Side-chain swaps in a nanobody against phosphoglycolate phosphatase

The target is phosphoglycolate phosphatase from Spirochaetia: MSFLLDQNIKVLALDIDGTLYPKWMLNVRMLATSFPSLRLALSFNKSRKEYRRIQDQDPPSENTRFGLLEKQASLVCRYMKCPTDAQSVKRMIDRINKQFYRAWERSFLSIKPYKGMRKALIQAKESGMRIAVFSDFPLSEKLKTLKIDDLVDLALSSEDSGYLKPSKKAFSFLLAHLEEDPQQVLYVGDSYDKDCQGAKNAGMYACLLTEGRKAGYSDADLVVGSWKEFSSLVL

The starting nanobody, numbered sequentially rather than by an antibody scheme, is: DVQLVESGGGLVQPGGSLRLSCAASESNFRYYTMAWYRQGPGEQRELVAVIYTSGRTKYADSVKGRFTISRDNAKNMVYLLMSNLRPEDTAVYYCNRFLVGPWGQGTQVTVSS

In silico complex, binder last:
């Protein structure tokens, strides 16, 4: 019995990083390029976490990627104990772009997807599903590298909305582009907090992809350990 | 970032037609919902038409039946065919991804007798 048919799912919405490929592959490649910028890397992580906590109460200056990049860079400057004036923030935007965004793009070129991922997406398409991707990071050439450019119908970065997952504003941005009832969307991601809780709060169904323990995920309608298991249980 | 270039604007008499074009230099173009917007003198920018990746379209009430949005994914193009133009259609027209900024220069459409 297929979860997709039982729940009248029309769309699979997918996270990319950690969901379509193992995140450790990218992390290892990025570690090779992050020295001597460990302090920056830690500050960036802290800033992304803080941004997710405050973004609804202290939003970006505009609901755009630039507004997000500006506020993100201001937070990084604070954690780095650097000045937060406009010129300093602008320089930090450029530094983050070079050391993280562009470095990720280069590091991604050798990434390989999880076994069974492409096969599962083909099965979903054959069942009549539309496939969307929704990442907290820019798309770049990820769809081609993961060999799913022929399967994806819609692709978005939450950064373009000015908000990150799990913000309801980020998921509203996704839903506006899908033009579907949230109850007809199954969101698949590897982050319980960002993906599953975010999707549930926006009225979608959620599937957690995790290699770890499967208990304690009350805001995930499905928990699977692999794309093979996803094919068996969901498709 | 998406690079978008609008063209095809100009001066036209009431009742006339124009076809606006939007060229994208983005490899991910076919995965984007695309839209046309316009901003008249002293007015707020407003949504004119949307074309989803499914091919479905939506229009502002003020242009329904007169304007047609279309796309050509092979050429990375979005079009807005405007028919039966009225003076109130005078505006700078912008092409962009649906609900995404920032905005380019646009293309001026002027409907005047």
């Amino acid at each position: 019995m297929s979860f997709l048919l039982d729940q009248n799912i029309k769309v699979l919405a997918l996270d990319i990083d950690g969901t379509l490929y193992p995140k450790w592959m990218l992390n290892v490649r990025m570690l090779a390029t992050s020295f001597p910028s460990l302090r920056l890397a830690l500050s960036f992580n802290k800033s992304r976490k803080e941004y997710r906590r405050i973004q609804d109460q202290d939003p970006p200056s505009e609901n755009t990627r630039f507004g997000l990049l500006e506020k993100q860079a201001s937070l990084v400057c604070r954690y780095m104990k650097c000045p937060t004036d406009a010129q300093s923030v602008k320089r930090m935007i450029d530094r983050i772009n070079k050391q993280f965004y562009r470095a990720w793009e280069r590091s991604f070129l050798s990434i390989k997807p999880y076994k069974g991922m492409r096969k599962a997406l083909i099965q979903a398409k054959e069942s009549g599903m539309r496939i969307a991707v929704f990442s907290d990071f820019p798309l770049s050439e990820k769809l081609k590298t993961l060999k799913i450019d022929d399967l994806v119908d819609l692709a978005l970065s939450s950064e373009d909305s000015g908000y990150l997952k799990p913000s309801k504003k980020a998921f509203s941005f996704l839903l506006a582009h899908l033009e579907e009832d949230p109850q007809q969307v199954l969101y698949v991601g590897d982050s319980y907090d960002k993906d599953c809780q975010g999707a549930k709060n926006a009225g979608m169904y959620a599937c957690l992809l995790t290699e770890g323990r499967k208990a304690g995920y009350s805001d995930a309608d499905l928990v699977v350990g692999s794309w093979k298991e996803f094919s068996s249980l969901v498709l | 970032d998406v690079q978008l270039v609008e063209s095809g604007g100009g001066l036209v008499q009431p009742g006339g037609s124009l076809r606006l074009s939007c060229a994208a230099s983005e490899s991910n173009f076919r995965y984007y919902t695309m839209a046309w917007y316009r901003q008249g003198p002293g007015e707020q920018r407003e949504l004119v038409a949307v074309i989803y990746t499914s091919g479905r379209t939506k229009y502002a009430d003020s242009v329904k039946g007169r304007f047609t949005i279309s796309r050509d994914n092979a050429k990375n193009m979005v079009y807005l065919l405007m028919s039966n133009l009225r003076p109130e259609d005078t505006a700078v027209y912008y092409c962009n991804r649906f609900l995404v900024g920032p905005w380019g220069q646009g293309t001026q459409v002027t409907v005047s007798s």

All structures and outcomes here come from computation and interface scores, and none has been measured experimentally.

The first design, p.Tyr31Arg + p.Val100Ala, is disfavored by the calculation relative to the start. In CDR1, Tyr31 lies against target Leu143, Asp149, Val152, Leu154 and Ala155, hydrogen bonding to the Asp149 backbone and pairing main chains with Ala155. Arginine preserves this and adds a bond to the Val152 backbone. In CDR3, alanine gives up the packing of Val100 against target Asp160 and Phe173. Either that loss or a charge beside hydrophobic residues could be responsible.

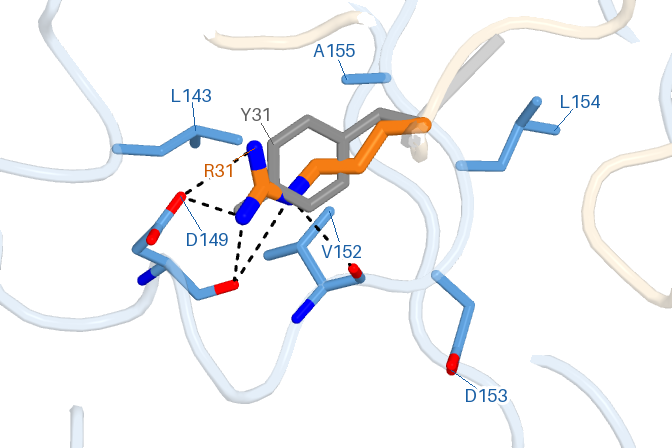
The p.Tyr31Arg swap, with the old side chain gray, the new one orange and target residues, including Leu143, Asp149 and Val152, blue. These views use one predicted model apiece and draw its polar contacts as dashes; the text follows the consensus of the predictions, so the two can differ.

Again from the start, p.Tyr52Asn + p.Phe98Tyr is computed to be favorable. In CDR2, Tyr52 rests against target His177 and Glu179, whereas asparagine only grazes Glu179. In CDR3, Tyr98 retains the packing and backbone hydrogen bond with target His177 but loses Ala176. These thinner contacts do not explain the gain. Both swaps are carried forward.

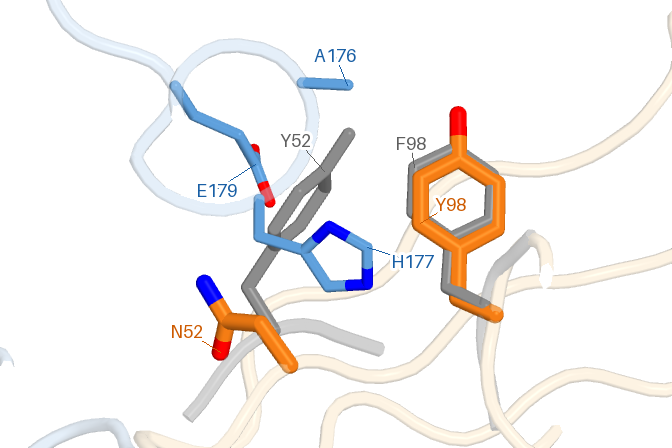
The p.Tyr52Asn + p.Phe98Tyr swaps beside target Ala176, His177 and Glu179.

The p.Tyr98Asn + p.Gly101Asn design is far inferior by the score to the best design so far. It removes the ring lying against target His177 and replaces a CDR3 glycine that just brushes target Thr64. The nanobody can no longer be placed reliably, so lost packing and altered loop geometry are only possible explanations.

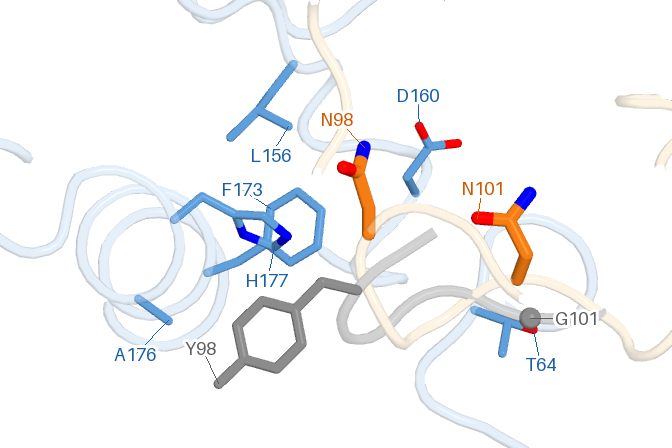
The p.Tyr98Asn + p.Gly101Asn swaps, with target residues including Thr64, Phe173 and His177.

The calculation strongly disfavors p.Thr53Gly + p.Leu99Asp. Thr53 in CDR2 hydrogen bonds to the backbone of target Asp153, on a strand, and Leu99 in CDR3 sits against the target's helical Phe173 and His177. Glycine removes a hydroxyl and aspartate puts charge in a nonpolar position, but the predicted complex is too uncertain to show new contacts.

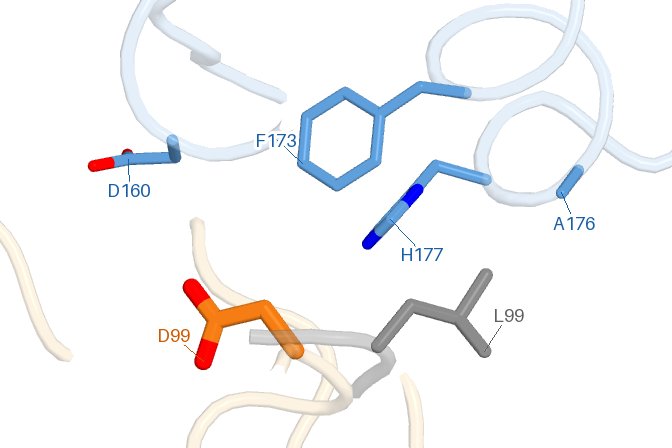
The p.Leu99Asp swap laid onto the earlier design's pose, near target Asp160, Phe173, Ala176 and His177.

On its own, p.Tyr31His is superior by the score and joins the best design so far. Histidine keeps the main-chain pairing with target Ala155 and the packing against Leu143, Asp149 and Val152. It releases Leu154 and bonds to the backbone of Val152 instead of Asp149. A compact polar ring probably suits this mixture of hydrophobic side chains and accessible backbone.

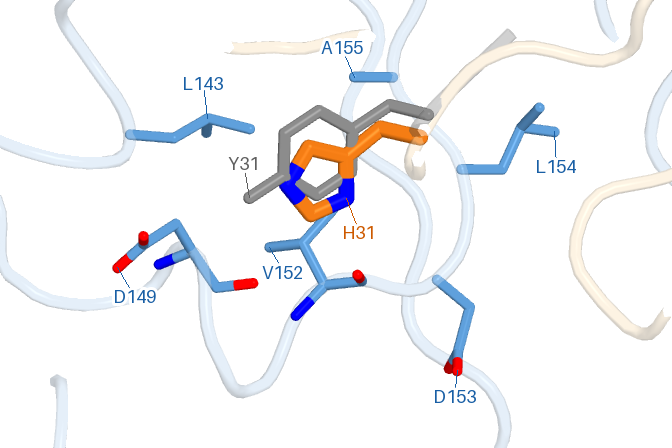
The p.Tyr31His swap among target Leu143, Asp149 and Val152 through Ala155.

Next, p.Ser27Ala + p.Thr53Ile is computed to be highly unfavorable. In CDR1, Ala27 cannot reproduce the serine's hydrogen bond to target Glu141. Ile53 still touches target Asp153 but forfeits the bond to its backbone, and nanobody Tyr32 comes away from target Leu139. Both swaps remove a hydroxyl, suggesting that nonpolar contact is a poor substitute at one or both sites.

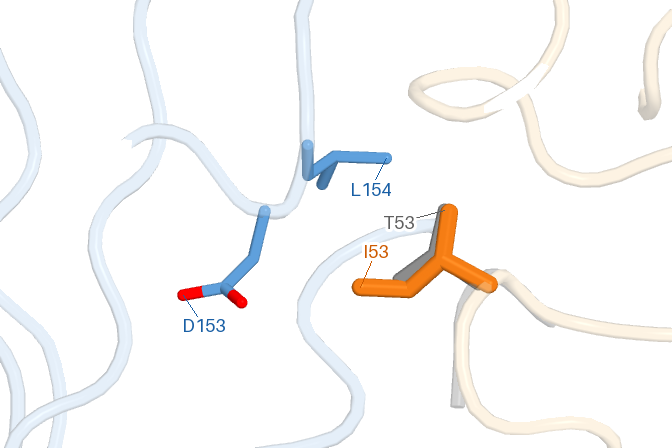
The p.Thr53Ile swap next to target Asp153 and Leu154.

With p.Arg56Lys + p.Tyr98His, the design is inferior by the score. Arg56 in CDR2 forms a salt bridge with target Glu179, while the shorter lysine finds no lasting partner despite its matching charge. His98 keeps the backbone hydrogen bond to target His177 without the tyrosine's packing. A salt bridge from nanobody Arg30 to target Asp149 also disappears, leaving several possible causes.

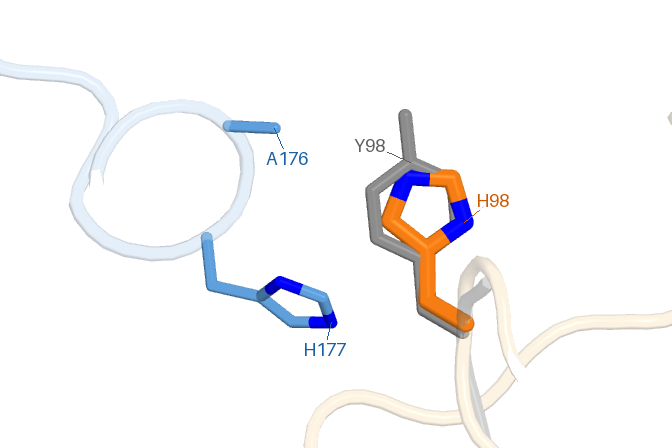
The p.Tyr98His swap beside target Ala176 and His177.

The pair p.Thr33Asn + p.Asn52Tyr is favored by the calculation, and both swaps are retained. Thr33 in CDR1 only skims target Leu154 and His177, whereas asparagine settles against His177 and hydrogen bonds to its backbone. The restored Tyr52 reaches target Glu179 with both packing and a hydrogen bond. Longer reach plausibly helps at either position, and the gain comes despite loss of the salt bridge between nanobody Arg30 and target Asp149.

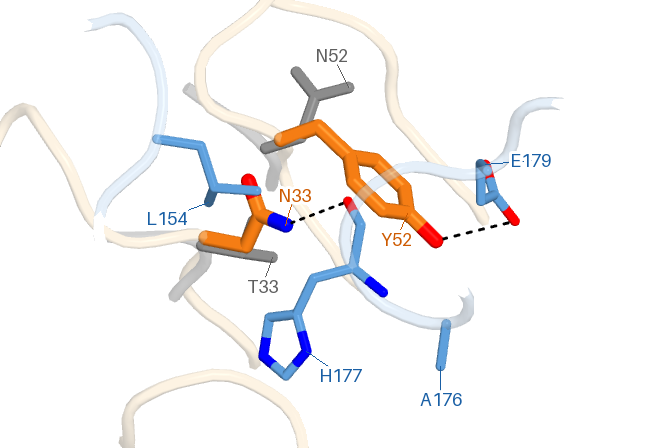
The p.Thr33Asn + p.Asn52Tyr swaps with target Leu154, Ala176, His177 and Glu179.

Against this new best, p.His31Ser + p.Tyr52Thr is strongly disfavored. Ser31 keeps the bonds to the target's Val152 and Ala155 backbone but loses Leu143 and Asp149, including an Asp149 backbone bond that histidine now makes. Thr52 scarcely reaches target Glu179. Elsewhere, nanobody Arg56 loses its salt bridge, Tyr32 leaves target Leu139, and nanobody Glu26 approaches the like-charged target Glu141. The smaller side chains seem to unsettle the wider interface.

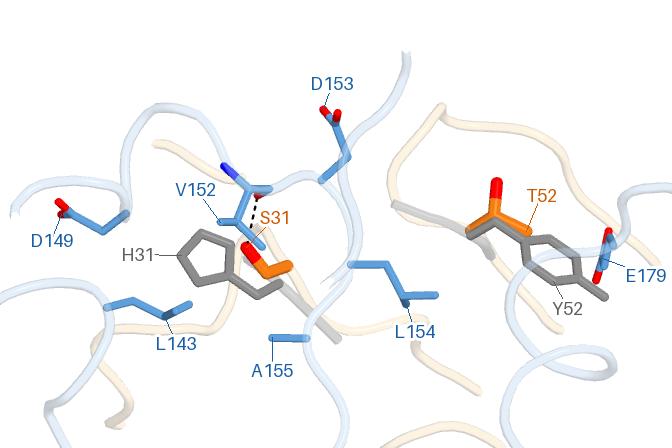
The p.His31Ser + p.Tyr52Thr swaps, with target residues including Leu143, Val152, Ala155 and Glu179.

The single swap p.Arg30Trp is far inferior by the score. Arg30 in CDR1 hydrogen bonds to the backbone of target Asp149, while tryptophan makes only glancing contact with Asp149 and Asp153. Nanobody Tyr32 again loses target Leu139. This acidic stretch appears to suit a flexible, positive donor much better than a bulky ring.

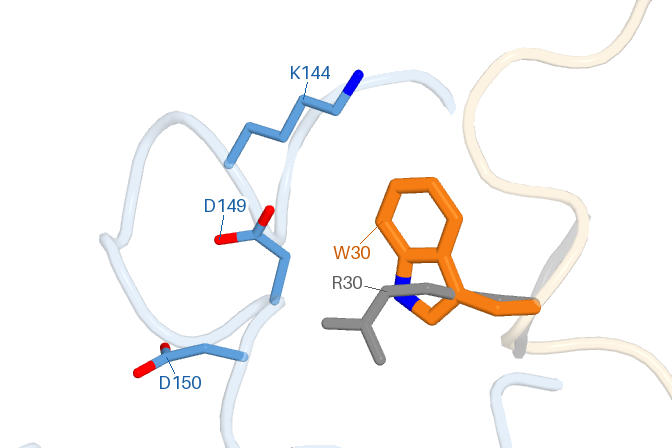
The p.Arg30Trp swap near target Lys144, Asp149 and Asp150.

Combining p.His31Leu + p.Thr53Gly is computed to be very unfavorable. Leu31 retains the main-chain pairing with target Ala155 but loses Leu143 and the bonds to the Asp149 and Val152 backbone. Gly53 lets go of target Asp153. Nanobody Arg30 gains a bond to the target's Val152 backbone, while nanobody Tyr32 loses its packing. Removing polar groups along this stretch is the likely cost, though the swaps cannot be separated.

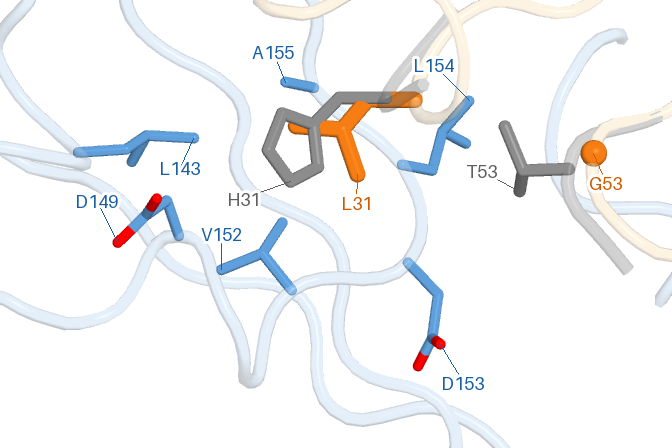
The p.His31Leu + p.Thr53Gly swaps facing target Leu143, Asp149 and Val152 through Ala155.

The p.Asn28Asp + p.Asn33Thr design is heavily disfavored by the calculation. In CDR1, Asp28 loses the asparagine's bond to the target Ser140 backbone, perhaps because a carboxylate cannot donate one. Thr33 likewise loses the bond to target His177. Nanobody Ser27, Tyr32 and Tyr52 also shed interactions, and new contacts from Arg30 to target Asp149 and from Thr53 to target Leu154 do not compensate.

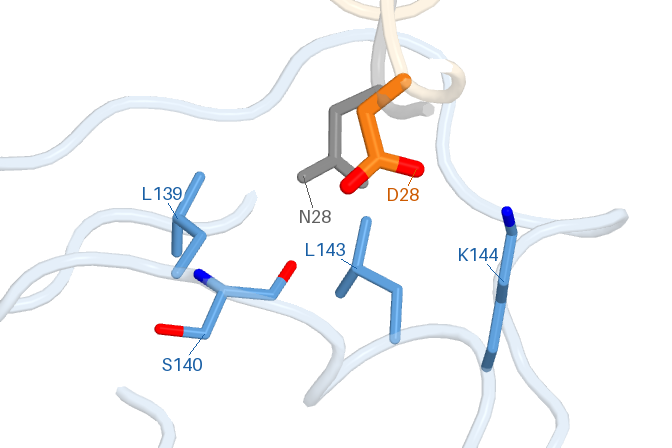
The p.Asn28Asp swap beside target Leu139, Ser140, Leu143 and Lys144.

For p.Tyr98Met + p.Leu99Asp, the calculation is essentially neutral, and the best design so far stands. Met98 lies against target His177 without the backbone hydrogen bond, and Asp99 loses the leucine's contact with that residue. The contacts do not explain this tolerance. It hints that glycine contributed to the earlier setback with p.Thr53Gly + p.Leu99Asp, although the surrounding sequence differs.

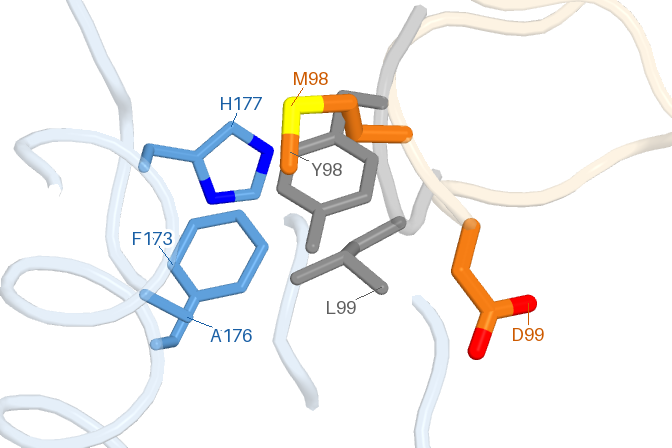
The p.Tyr98Met + p.Leu99Asp swaps near target Phe173, Ala176 and His177.

Introducing p.Tyr52Asp + p.Tyr98Val makes the design markedly inferior by the score. Val98 preserves the packing and backbone bond with target His177, but Asp52 abandons target Glu179. Nanobody Arg56 also loses Glu179 and ends up near the like-charged target Arg130. Gains between nanobody Asn28 and target Leu139, and nanobody Arg30 and target Asp149, are insufficient. Repulsion between Asp52 and Glu179 is a plausible, unisolated cause.

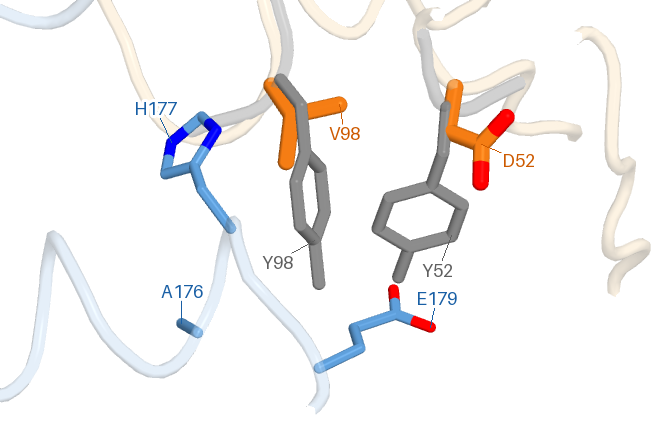
The p.Tyr52Asp + p.Tyr98Val swaps with target Ala176, His177 and Glu179.

The best design overall carries p.Tyr31His + p.Thr33Asn + p.Phe98Tyr, with position 52 back to tyrosine. It is far superior to the start by the score, and its interface is predicted with confidence.

Its sequence is: DVQLVESGGGLVQPGGSLRLSCAASESNFRHYNMAWYRQGPGEQRELVAVIYTSGRTKYADSVKGRFTISRDNAKNMVYLLMSNLRPEDTAVYYCNRYLVGPWGQGTQVTVSS

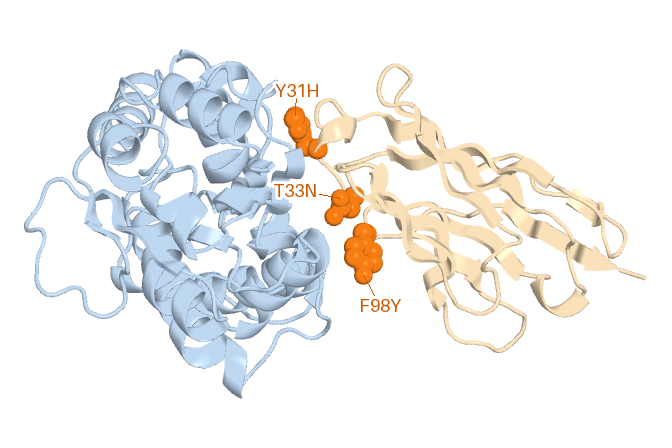
The whole final complex, with the target pale blue, the nanobody pale orange and side chains that differ from the start as orange spheres.

The predictions favor a binder that hydrogen bonds to this target's accessible backbone. The clearest evidence, from single swaps, supports a compact polar histidine at position 31, beside target Val152 and Ala155, and arginine at 30, facing target Asp149. Paired swaps support asparagines at 28 and 33 and threonine at 53, for the backbone of target Ser140, His177 and Asp153 respectively, along with serine at 27 for the target's Glu141 side chain.

Around target Glu179, the favored arrangement is the nanobody's Tyr52 with positive Arg56 and Lys58. In CDR3, Arg97 pairs with target Asp160, Tyr98 covers target His177 and Val100 meets target Phe173. Positions 58 and 97 remain untested, while 98 and 99 allow some latitude. The predictions argue against a bulky ring at 30, acids at 28 or 52, and stripping the polar groups from 27, 31 or 53.